# Questions and answers on a nanobody against the Actinomyces phage tail tape measure protein

The target is the phage tail tape measure protein from Actinomyces, possibly one domain of it.

Target sequence: MSQLQQLKQQINGLGQAARRTGQELAQFDSAFAQQSAQVQATIGGSAQSKDRVMTASIQEAKTKVHAAVEALARLSQTANQYAASL

Starting nanobody, numbered sequentially along the chain: DVQLQESGGGLVQAGGSLRLSCAASGSVDDFFYMGWWRQAPGKEREFVARIFIGGGTELADSVKGRFTISIDSAENTLALQMNRLKPEDTAVYYCFATDSGEYWGQGTQVTVSS

Computed backbone of the complex, before any changes:
């Protein structure tokens, strides 16, 4: 395998690693859904609006995880474009 | 290279419903996320909804409670169920998917009459 071919494979490996990390992060979507359901079941309908504060925090965590997956998608795209350009 | 093809657009009266589908040539389970963007005449393309590899969804505030996004792995399609449609929802709707590339469909026209 040539040095150029090795470099291409290493770059593609970075994209594959990003996919694996994204899959691991995506597993937290079900955890966030379960936590939100538990908040609603435990204190839903509270006049103190604590359920809304807790649910907002879970939603913020979900949004940040989705942003990380989006960033990993960009990494994978950049790796693919670079490998193709060589 | 992945091909995306939208279907299900058309003319509908306000308050009505439409279901858009997007057929993908690659596996819908392999994308970081898929989604729907729309573009009304004279406006910039705007985000509508997307679904991430783990099944989590995000929807634009203007469509929350009215639109639902889903993946049908058996048919290898992405769907957008649009309920309680308003004239403001009139646009060309584009399917989008991303893995190591970015892919757009050709778009399907949705027209909501008052």
């Amino acid at each position: 395998m040539s040095q150029l071919q090795q470099l291409k494979q290493q770059i593609n490996g970075l994209g594959q690693a990003a996919r694996r990390t994204g899959q691991e992060l995506a597993q937290f979507d079900s955890a966030f859904a379960q936590q939100s359901a538990q908040v609603q079941a435990t204190i839903g309908g509270s006049a103190q609006s604590k359920d809304r504060v807790m649910t907002a925090s879970i939603q913020e965590a979900k949004t940040k995880v989705h942003a990380a997956v989006e960033a990993l998608a960009r990494l994978s795209q950049t790796a693919n474009q670079y490998a193709a350009s060589l | 290279d992945v091909q995306l093809q939208e279907s299900g657009g058309g003319l509908v009266q306000a308050g009505g419903s439409l279901r858009l589908s997007c057929a993908a040539s690659g596996s819908v389970d392999d994308f970081f996320y898929m989604g729907w963007w729309r573009q009304a005449p004279g406006k910039e393309r705007e985000f509508v909804a997307r679904i991430f590899i783990g099944g989590g969804t995000e929807l634009a505030d203007s469509v929350k409670g009215r639109f639902t996004i889903s993946i049908d792995s058996a048919e290898n399609t992405l769907a957008l169920q649009m309920n309680r449609l308003k004239p403001e929802d009139t646009a060309v709707y584009y399917c989008f998917a991303t893995d190591s590339g970015e892919y757009w469909g050709q778009g399907t026209q949705v027209t909501v009459s008052s």

Every structure and binding outcome described here is computed by a predictive model, not measured in a laboratory.

## 1. What does Gly56Pro do in CDR2?

How does the nanobody respond when the small Gly56 of CDR2 becomes a proline? Predicted affinity falls sharply, and the baseline stays as it is. In the baseline, the backbone of Gly56 hydrogen-bonds to the target's Asp29. With Pro56 the model no longer settles on a reliable placement, so no replacement contacts can be read. A likely reason is that proline is bulkier and more rigid than glycine, which suits a backbone contact poorly here.

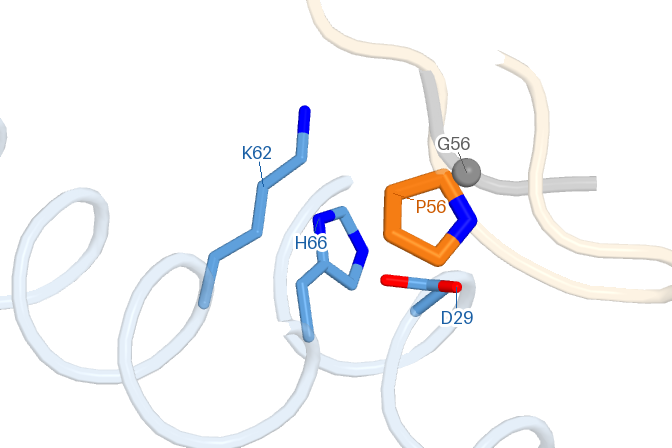
Close-up of Gly56Pro, laid onto the earlier design's pose, with the old side chain in gray, the new one in orange and target residues Asp29, Lys62 and His66 in blue. Here and below, any dashes link polar atoms that lie close in one sampled model; the text follows the consensus of the predictions, so the two can differ.

## 2. What does Arg50His do in CDR2?

Can histidine stand in for the binder's Arg50? Predicted affinity decreases, so Arg50 remains in the baseline. That arginine forms a salt bridge with the target's Glu70. Once histidine replaces it, the predicted binding mode becomes uncertain. Histidine is smaller and mostly uncharged at neutral pH, so it probably answers the negative charge of Glu70 less well.

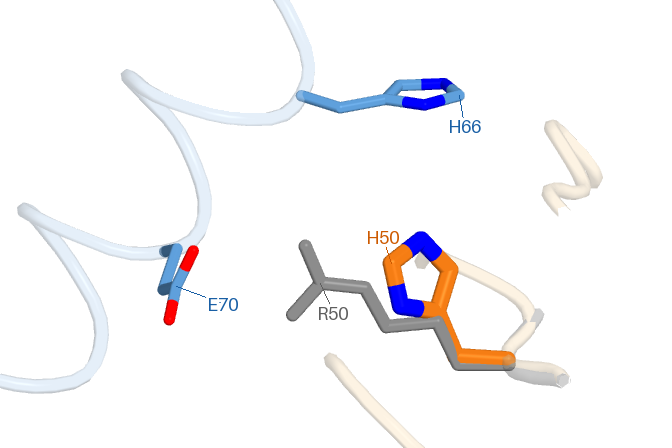
Close-up of Arg50His, laid onto the earlier design's pose, with target residues His66 and Glu70.

## 3. What does Glu102Leu do in CDR3?

What if the charged Glu102, in CDR3, is exchanged for the greasy side chain of leucine? Predicted affinity drops by a large margin, and the mutation is not kept. Glu102 rests against the target's Gln77 in the baseline, whereas the leucine version yields no dependable arrangement at the interface. The likely difficulty is polarity: leucine offers a polar neighbor like Gln77 nothing but a hydrophobic surface.

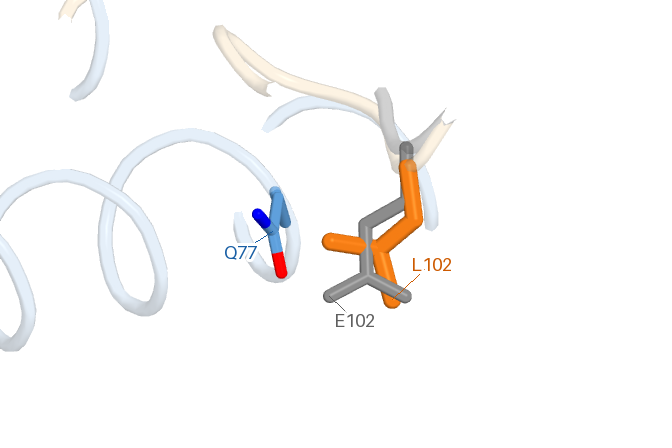
Close-up of Glu102Leu, laid onto the earlier design's pose, with target residue Gln77.

## 4. What does Tyr33His do in CDR1?

Does one ring serve as well as another when Tyr33 of CDR1 becomes histidine? Predicted affinity decreases, and the tyrosine stays. Tyr33 lies against the target's Glu70; for His33, the model gives no contact that can be trusted. Both side chains are aromatic, so the loss may reflect the smaller size of histidine, which leaves less surface to cover Glu70.

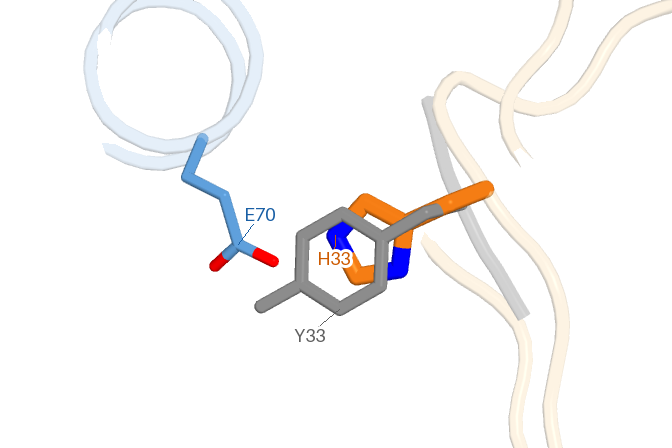
Close-up of Tyr33His with target residue Glu70.

## 5. What does Asp30Ser do in CDR1?

What changes when Asp30, also in CDR1, gives up its negative charge to become serine? Predicted affinity is essentially unchanged, and the baseline keeps its aspartate. The backbone at position 30 hydrogen-bonds to the target's Arg19 before and after the mutation. Because that bond does not come from the side chain, it plausibly tolerates the swap.

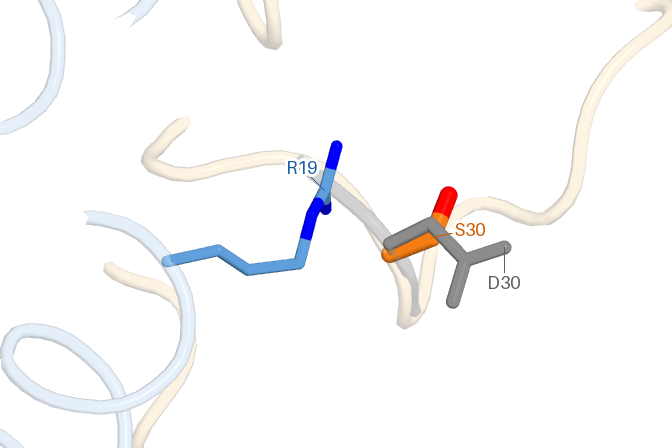
Close-up of Asp30Ser with target residue Arg19.

## 6. What does Arg50Lys do in CDR2?

Position 50 again: what if the arginine becomes lysine, another positively charged residue? Predicted affinity increases, and Arg50Lys is carried forward into the baseline. The salt bridge with the target's Glu70 is retained, and the binder's Phe52 now also packs against Glu70. Less favorably, the binder's Glu58 comes near Glu70, which has the same charge. Keeping a positive charge fits the result, although the contacts do not fully show why lysine outdoes arginine.

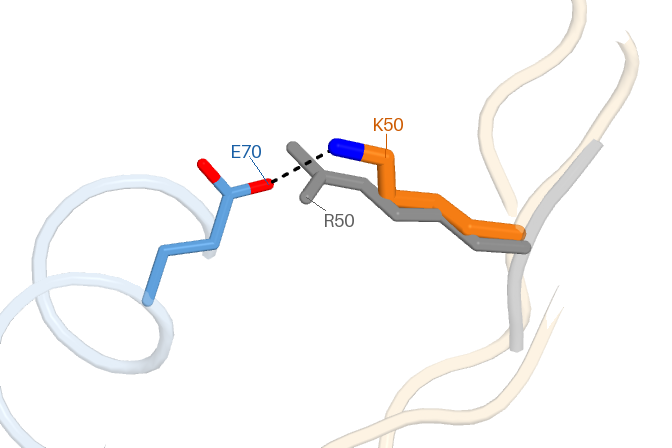
Close-up of Arg50Lys with target residue Glu70.

## 7. What does Gly54Val do in CDR2?

Is there room for a side chain at Gly54, another glycine of CDR2? Predicted affinity falls steeply with valine, and the glycine remains. In the baseline, Gly54 makes only slight contact with Ala26 and Asp29 of the target. With Val54, the predicted complex loses its definition. The added bulk is the probable cause, since a position this close to the target may have little space to spare.

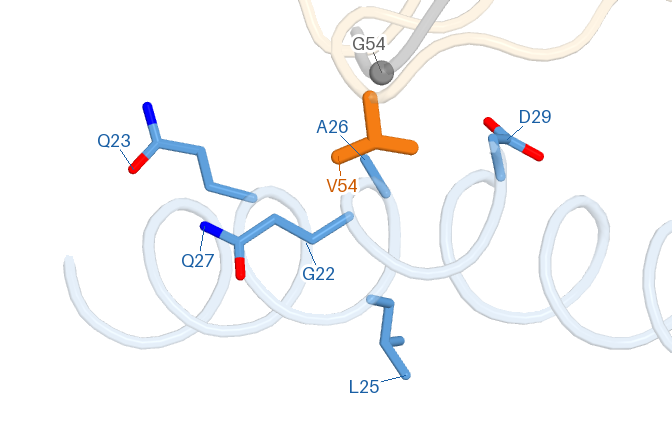
Close-up of Gly54Val, laid onto the earlier design's pose, with target residues Gly22, Gln23, Leu25, Ala26, Gln27 and Asp29.

## 8. What does Asp99Gly do in CDR3?

What happens if Asp99 of CDR3 loses its side chain altogether and becomes glycine? Predicted affinity decreases, and the mutation is set aside. Asp99 only grazes the target's Ala73, Ser76 and Gln77, and Gly99 still brushes the last two. Elsewhere, the binder's Phe32 gains packing on Gly22 while its Ser100 loses packing on Asn80. These small shifts do not clearly explain the drop.

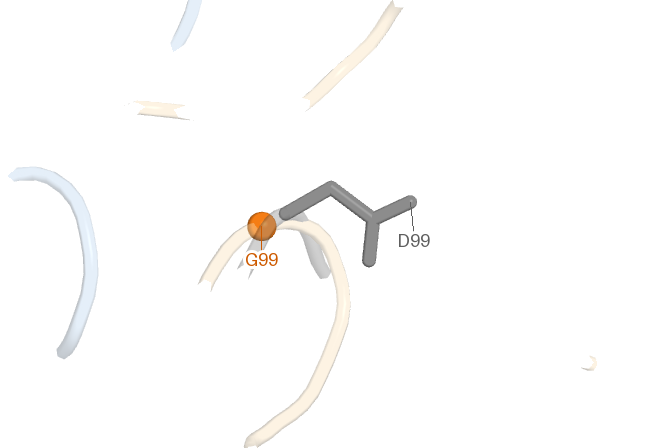
Close-up of Asp99Gly, where no target residue is close enough to be drawn.

## 9. What does Phe52Tyr do in CDR2?

Does a hydroxyl group on the ring matter when Phe52 of CDR2 becomes tyrosine? Predicted affinity stays about level, so the baseline retains phenylalanine. Both rings pack on the target's His66, Val69 and Glu70, and Tyr52 adds a hydrogen bond to Glu70. The extra polar contact brings no visible gain, perhaps because the preserved aromatic packing already does most of the work.

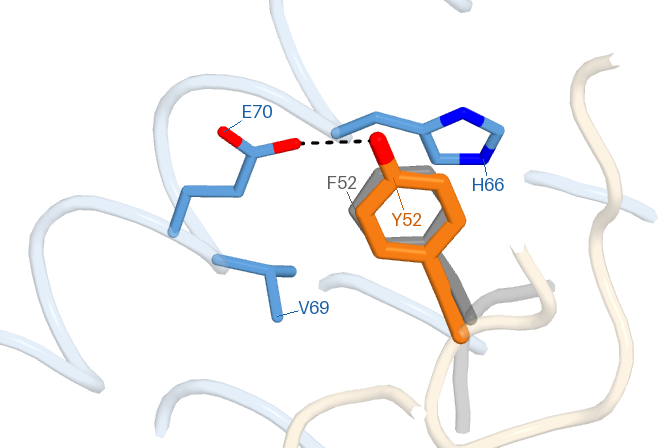
Close-up of Phe52Tyr with target residues His66, Val69 and Glu70.

## 10. What does Phe32Val do in CDR1?

How much side chain does position 32 in CDR1 need if Phe32 is cut down to valine? Predicted affinity falls, and Phe32 stays in the baseline. The phenylalanine packs across Ala18, Arg19, Val69, Leu72, Ala73 and Ser76 of the target; Val32 makes only faint contact with Arg19, Gln23 and Val69. The binder's Ser100 also trades its packing on Asn80 for a hydrogen bond to Ser76. Valine is hydrophobic but probably too small to fill the space.

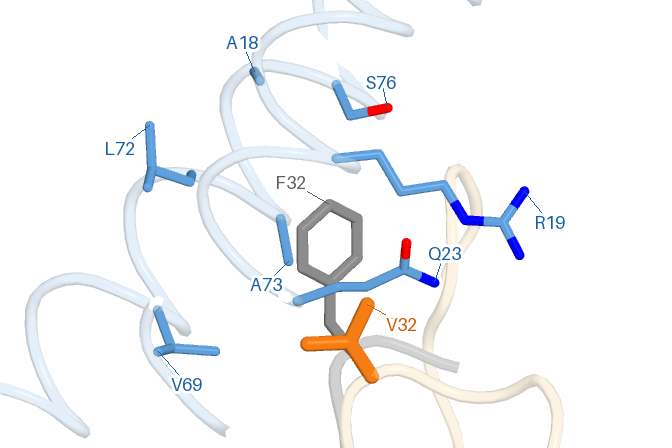
Close-up of Phe32Val with target residues Ala18, Arg19, Gln23, Val69, Leu72, Ala73 and Ser76.

## 11. What does Phe32Leu do in CDR1?

And if the same Phe32 becomes leucine, which is also hydrophobic but larger than valine? Predicted affinity rises, and Phe32Leu joins Arg50Lys in the baseline. Leu32 packs on the target's Arg19, Gly22, Gln23 and Ala73, giving up Ala18, Val69, Leu72 and Ser76. The packing of the binder's Ser100 on Asn80 is lost as well. Leucine seems large enough to maintain real packing without a ring, but the contact list alone does not explain why it surpasses phenylalanine.

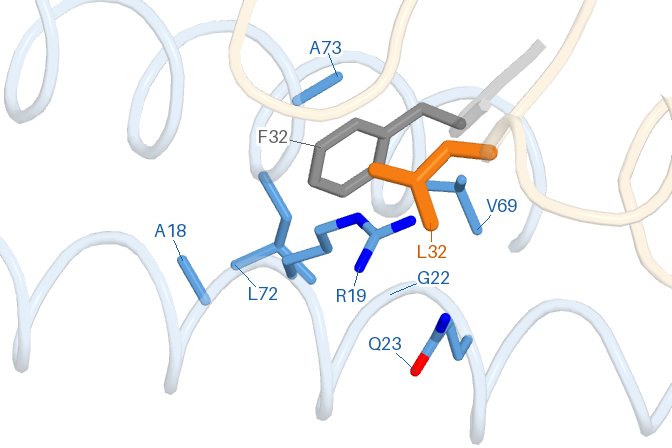
Close-up of Phe32Leu with target residues Ala18, Arg19, Gly22, Gln23, Val69, Leu72 and Ala73.

## 12. What does Phe52Pro do in CDR2?

What becomes of the interface when proline takes the place of Phe52? Predicted affinity drops heavily, and the baseline is unchanged. Phe52 packs on the target's His66, Val69 and Glu70, but the model cannot place the Pro52 version with any assurance. Proline is smaller and has no aromatic ring, so it likely cannot supply the same cover.

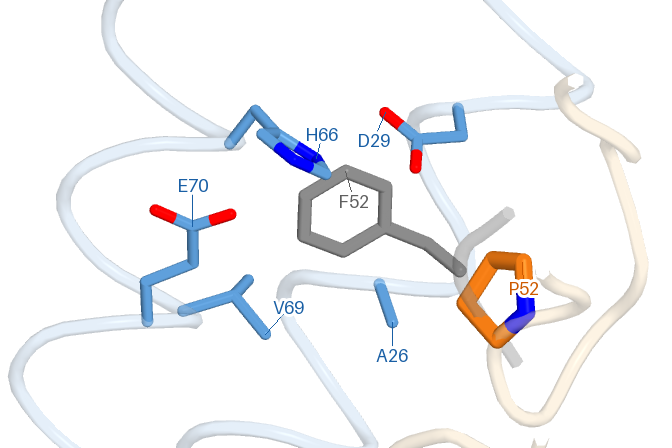
Close-up of Phe52Pro with target residues Ala26, Asp29, His66, Val69 and Glu70.

## 13. What does Phe52Leu do in CDR2?

Would leucine, a sizeable hydrophobic residue, do at position 52? Predicted affinity again falls by a wide margin, and Phe52 is kept. The packing on His66, Val69 and Glu70 of the target gives way to a prediction too unsure to interpret. Since leucine is hydrophobic too, greasiness alone is apparently not enough; the broad aromatic ring appears to matter here.

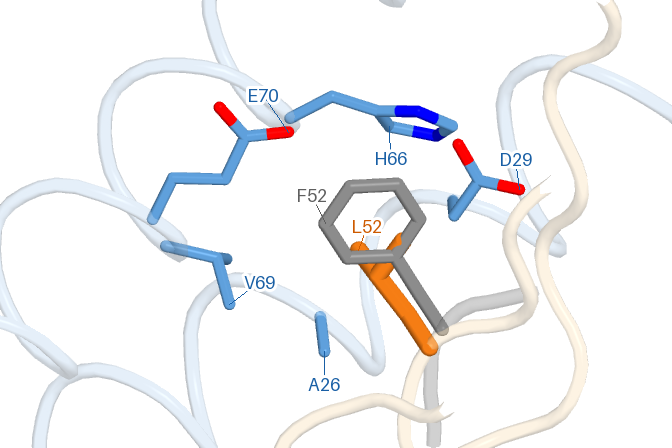
Close-up of Phe52Leu with target residues Ala26, Asp29, His66, Val69 and Glu70.

## 14. What does Gly101Arg do in CDR3?

Can a long, positively charged side chain find a partner if Gly101 of CDR3 becomes arginine? Predicted affinity is nearly the same, and the glycine stays. Gly101 has marginal contact with the target's Gln77, and Arg101 merely extends this to a light touch on Asn80. Neither neighbor carries a charge, which may be why the new one earns nothing.

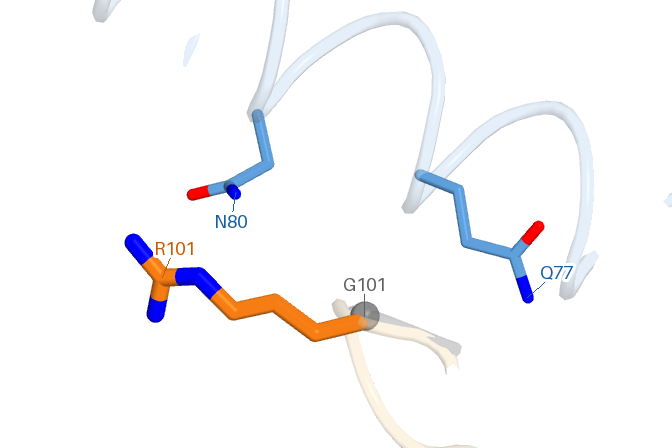
Close-up of Gly101Arg with target residues Gln77 and Asn80.

## 15. What does Asp99Pro do in CDR3?

What does proline do at position 99, in place of the baseline's aspartate? Predicted affinity decreases, so Asp99 remains. Its slight contacts with the target's Arg19, Ala73 and Ser76 shrink to a faint one with Arg19. The binder's Ser100 gains a hydrogen bond to Asn80, while Glu102 loses its packing on Gln77. Losing the negative charge near Arg19 may contribute, but the contacts leave the cause uncertain.

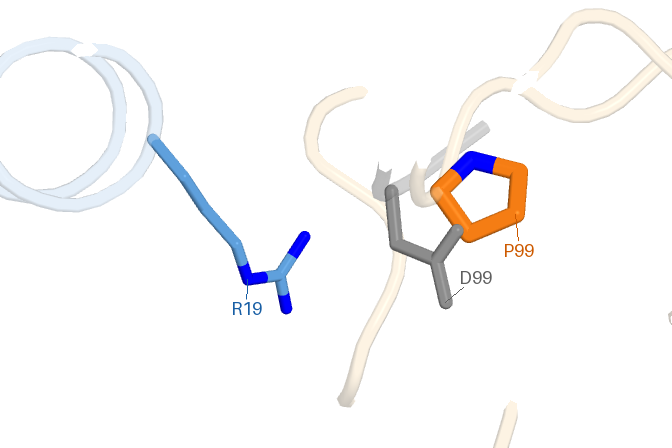
Close-up of Asp99Pro with target residue Arg19.

## 16. What does Thr98Val do in CDR3?

What if Thr98 of CDR3 swaps its hydroxyl group for the purely hydrophobic side chain of valine? Predicted affinity increases, and Thr98Val is carried forward alongside Arg50Lys and Phe32Leu. Thr98 just reaches the target's Ala73 in this baseline; Val98 lightly touches both Ala73 and Gln77. Meanwhile, the binder's Glu102 no longer packs on Gln77. The contacts do not account for the gain, though they suggest that a polar group is not needed at position 98.

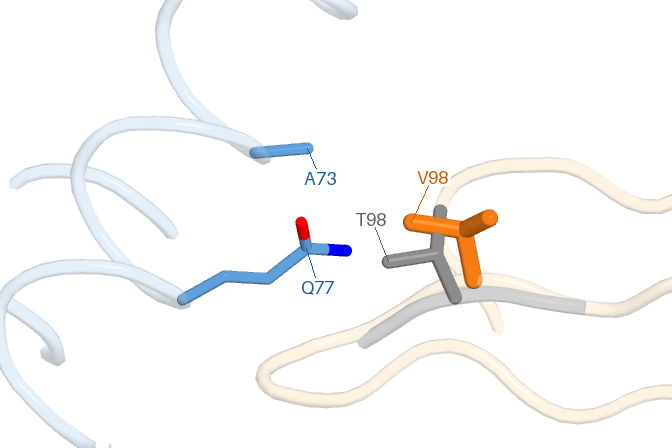
Close-up of Thr98Val with target residues Ala73 and Gln77.

## 17. What does Tyr33Arg do in CDR1?

Could a positive charge at position 33 be an alternative to the tyrosine ring? Predicted affinity falls sharply with arginine, and Tyr33 stays. The tyrosine packs on the target's Glu70, yet the oppositely charged Arg33 leaves the model without a convincing interface. Charge attraction evidently does not compensate in the prediction, perhaps because the tyrosine's aromatic surface is what counts.

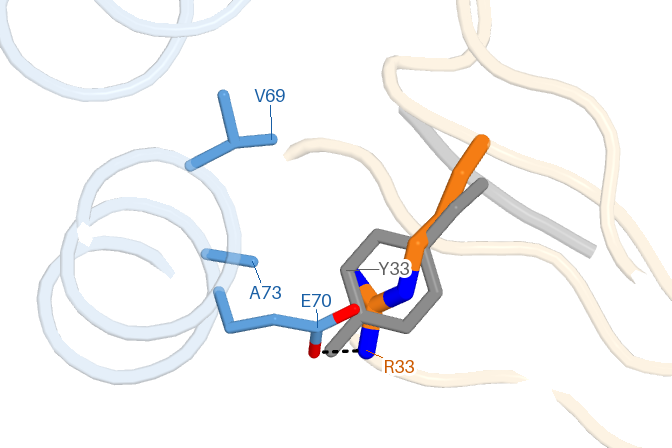
Close-up of Tyr33Arg with target residues Val69, Glu70 and Ala73.

## 18. What does Ser100Asp do in CDR3?

Does adding a negative charge at Ser100 of CDR3 help? Predicted affinity barely moves, and the baseline keeps its serine. Ser100 hydrogen-bonds to the target's Ser76. Asp100 instead forms a salt bridge with Arg19, packs on Ser76 and makes a backbone hydrogen bond to Asn80. The binder's Leu32 and Asp99 also gain packing, on Val69 and Arg19 respectively. So many new contacts without a predicted gain suggest that they are offset by costs the contact list does not reveal.

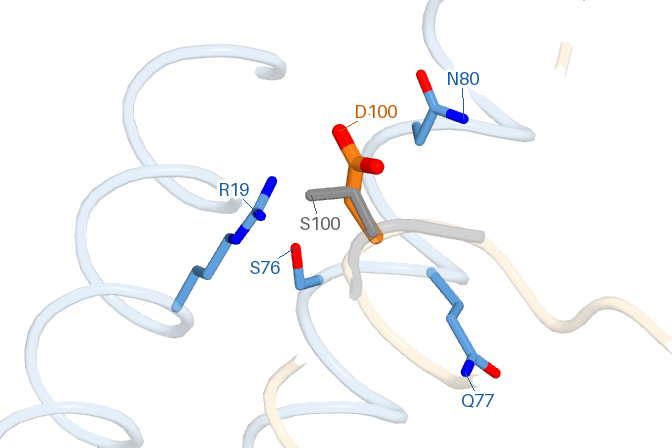
Close-up of Ser100Asp with target residues Arg19, Ser76, Gln77 and Asn80.

## What does this target want from a binder?

The best design overall is the baseline carrying Arg50Lys/Phe32Leu/Thr98Val. Its predicted affinity is much higher than that of the starting nanobody, though its modelled interface is only moderately certain.

Final nanobody sequence: DVQLQESGGGLVQAGGSLRLSCAASGSVDDFLYMGWWRQAPGKEREFVAKIFIGGGTELADSVKGRFTISIDSAENTLALQMNRLKPEDTAVYYCFAVDSGEYWGQGTQVTVSS

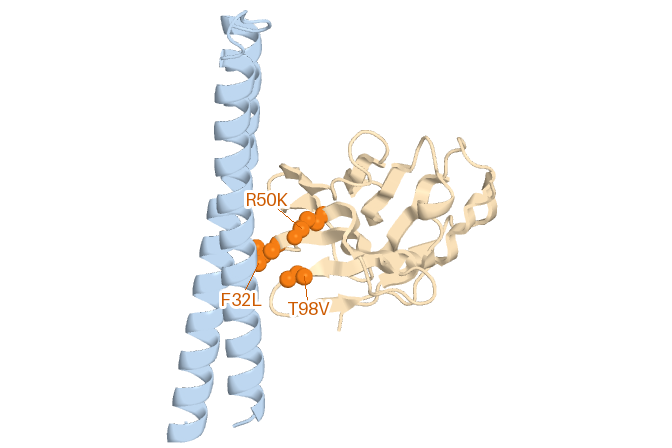
The whole final complex, with the target in pale blue, the binder in pale orange and the side chains that differ from the start shown as orange spheres.

The predictions favor a binder that surrounds the target's Glu70 with complementary partners. Position 50 wants a positive charge: lysine does better than arginine, and histidine does worse than either. Position 33 favors tyrosine over both histidine and arginine, so a positive charge is no substitute there. Position 52 wants a large aromatic ring, as phenylalanine and tyrosine perform alike while leucine and proline fail badly in the model.

Position 32 calls for a hydrophobic side chain of sufficient size. Leucine is favored over phenylalanine, and valine appears too small. In CDR2, Gly54 and Gly56 are best left alone, since valine at the first and proline at the second are each predicted to be very costly.

CDR3 gives less clear lessons. Valine is favored over threonine at position 98, and aspartate over glycine or proline at position 99, but the contacts explain neither preference well. Leucine at position 102 is best avoided, even though the final design no longer shows Glu102 packing on Gln77. Positions 30, 100 and 101 tolerate the single changes tried there. Ser100Asp carries a broader caution: additional contacts, even a salt bridge, do not guarantee higher predicted affinity.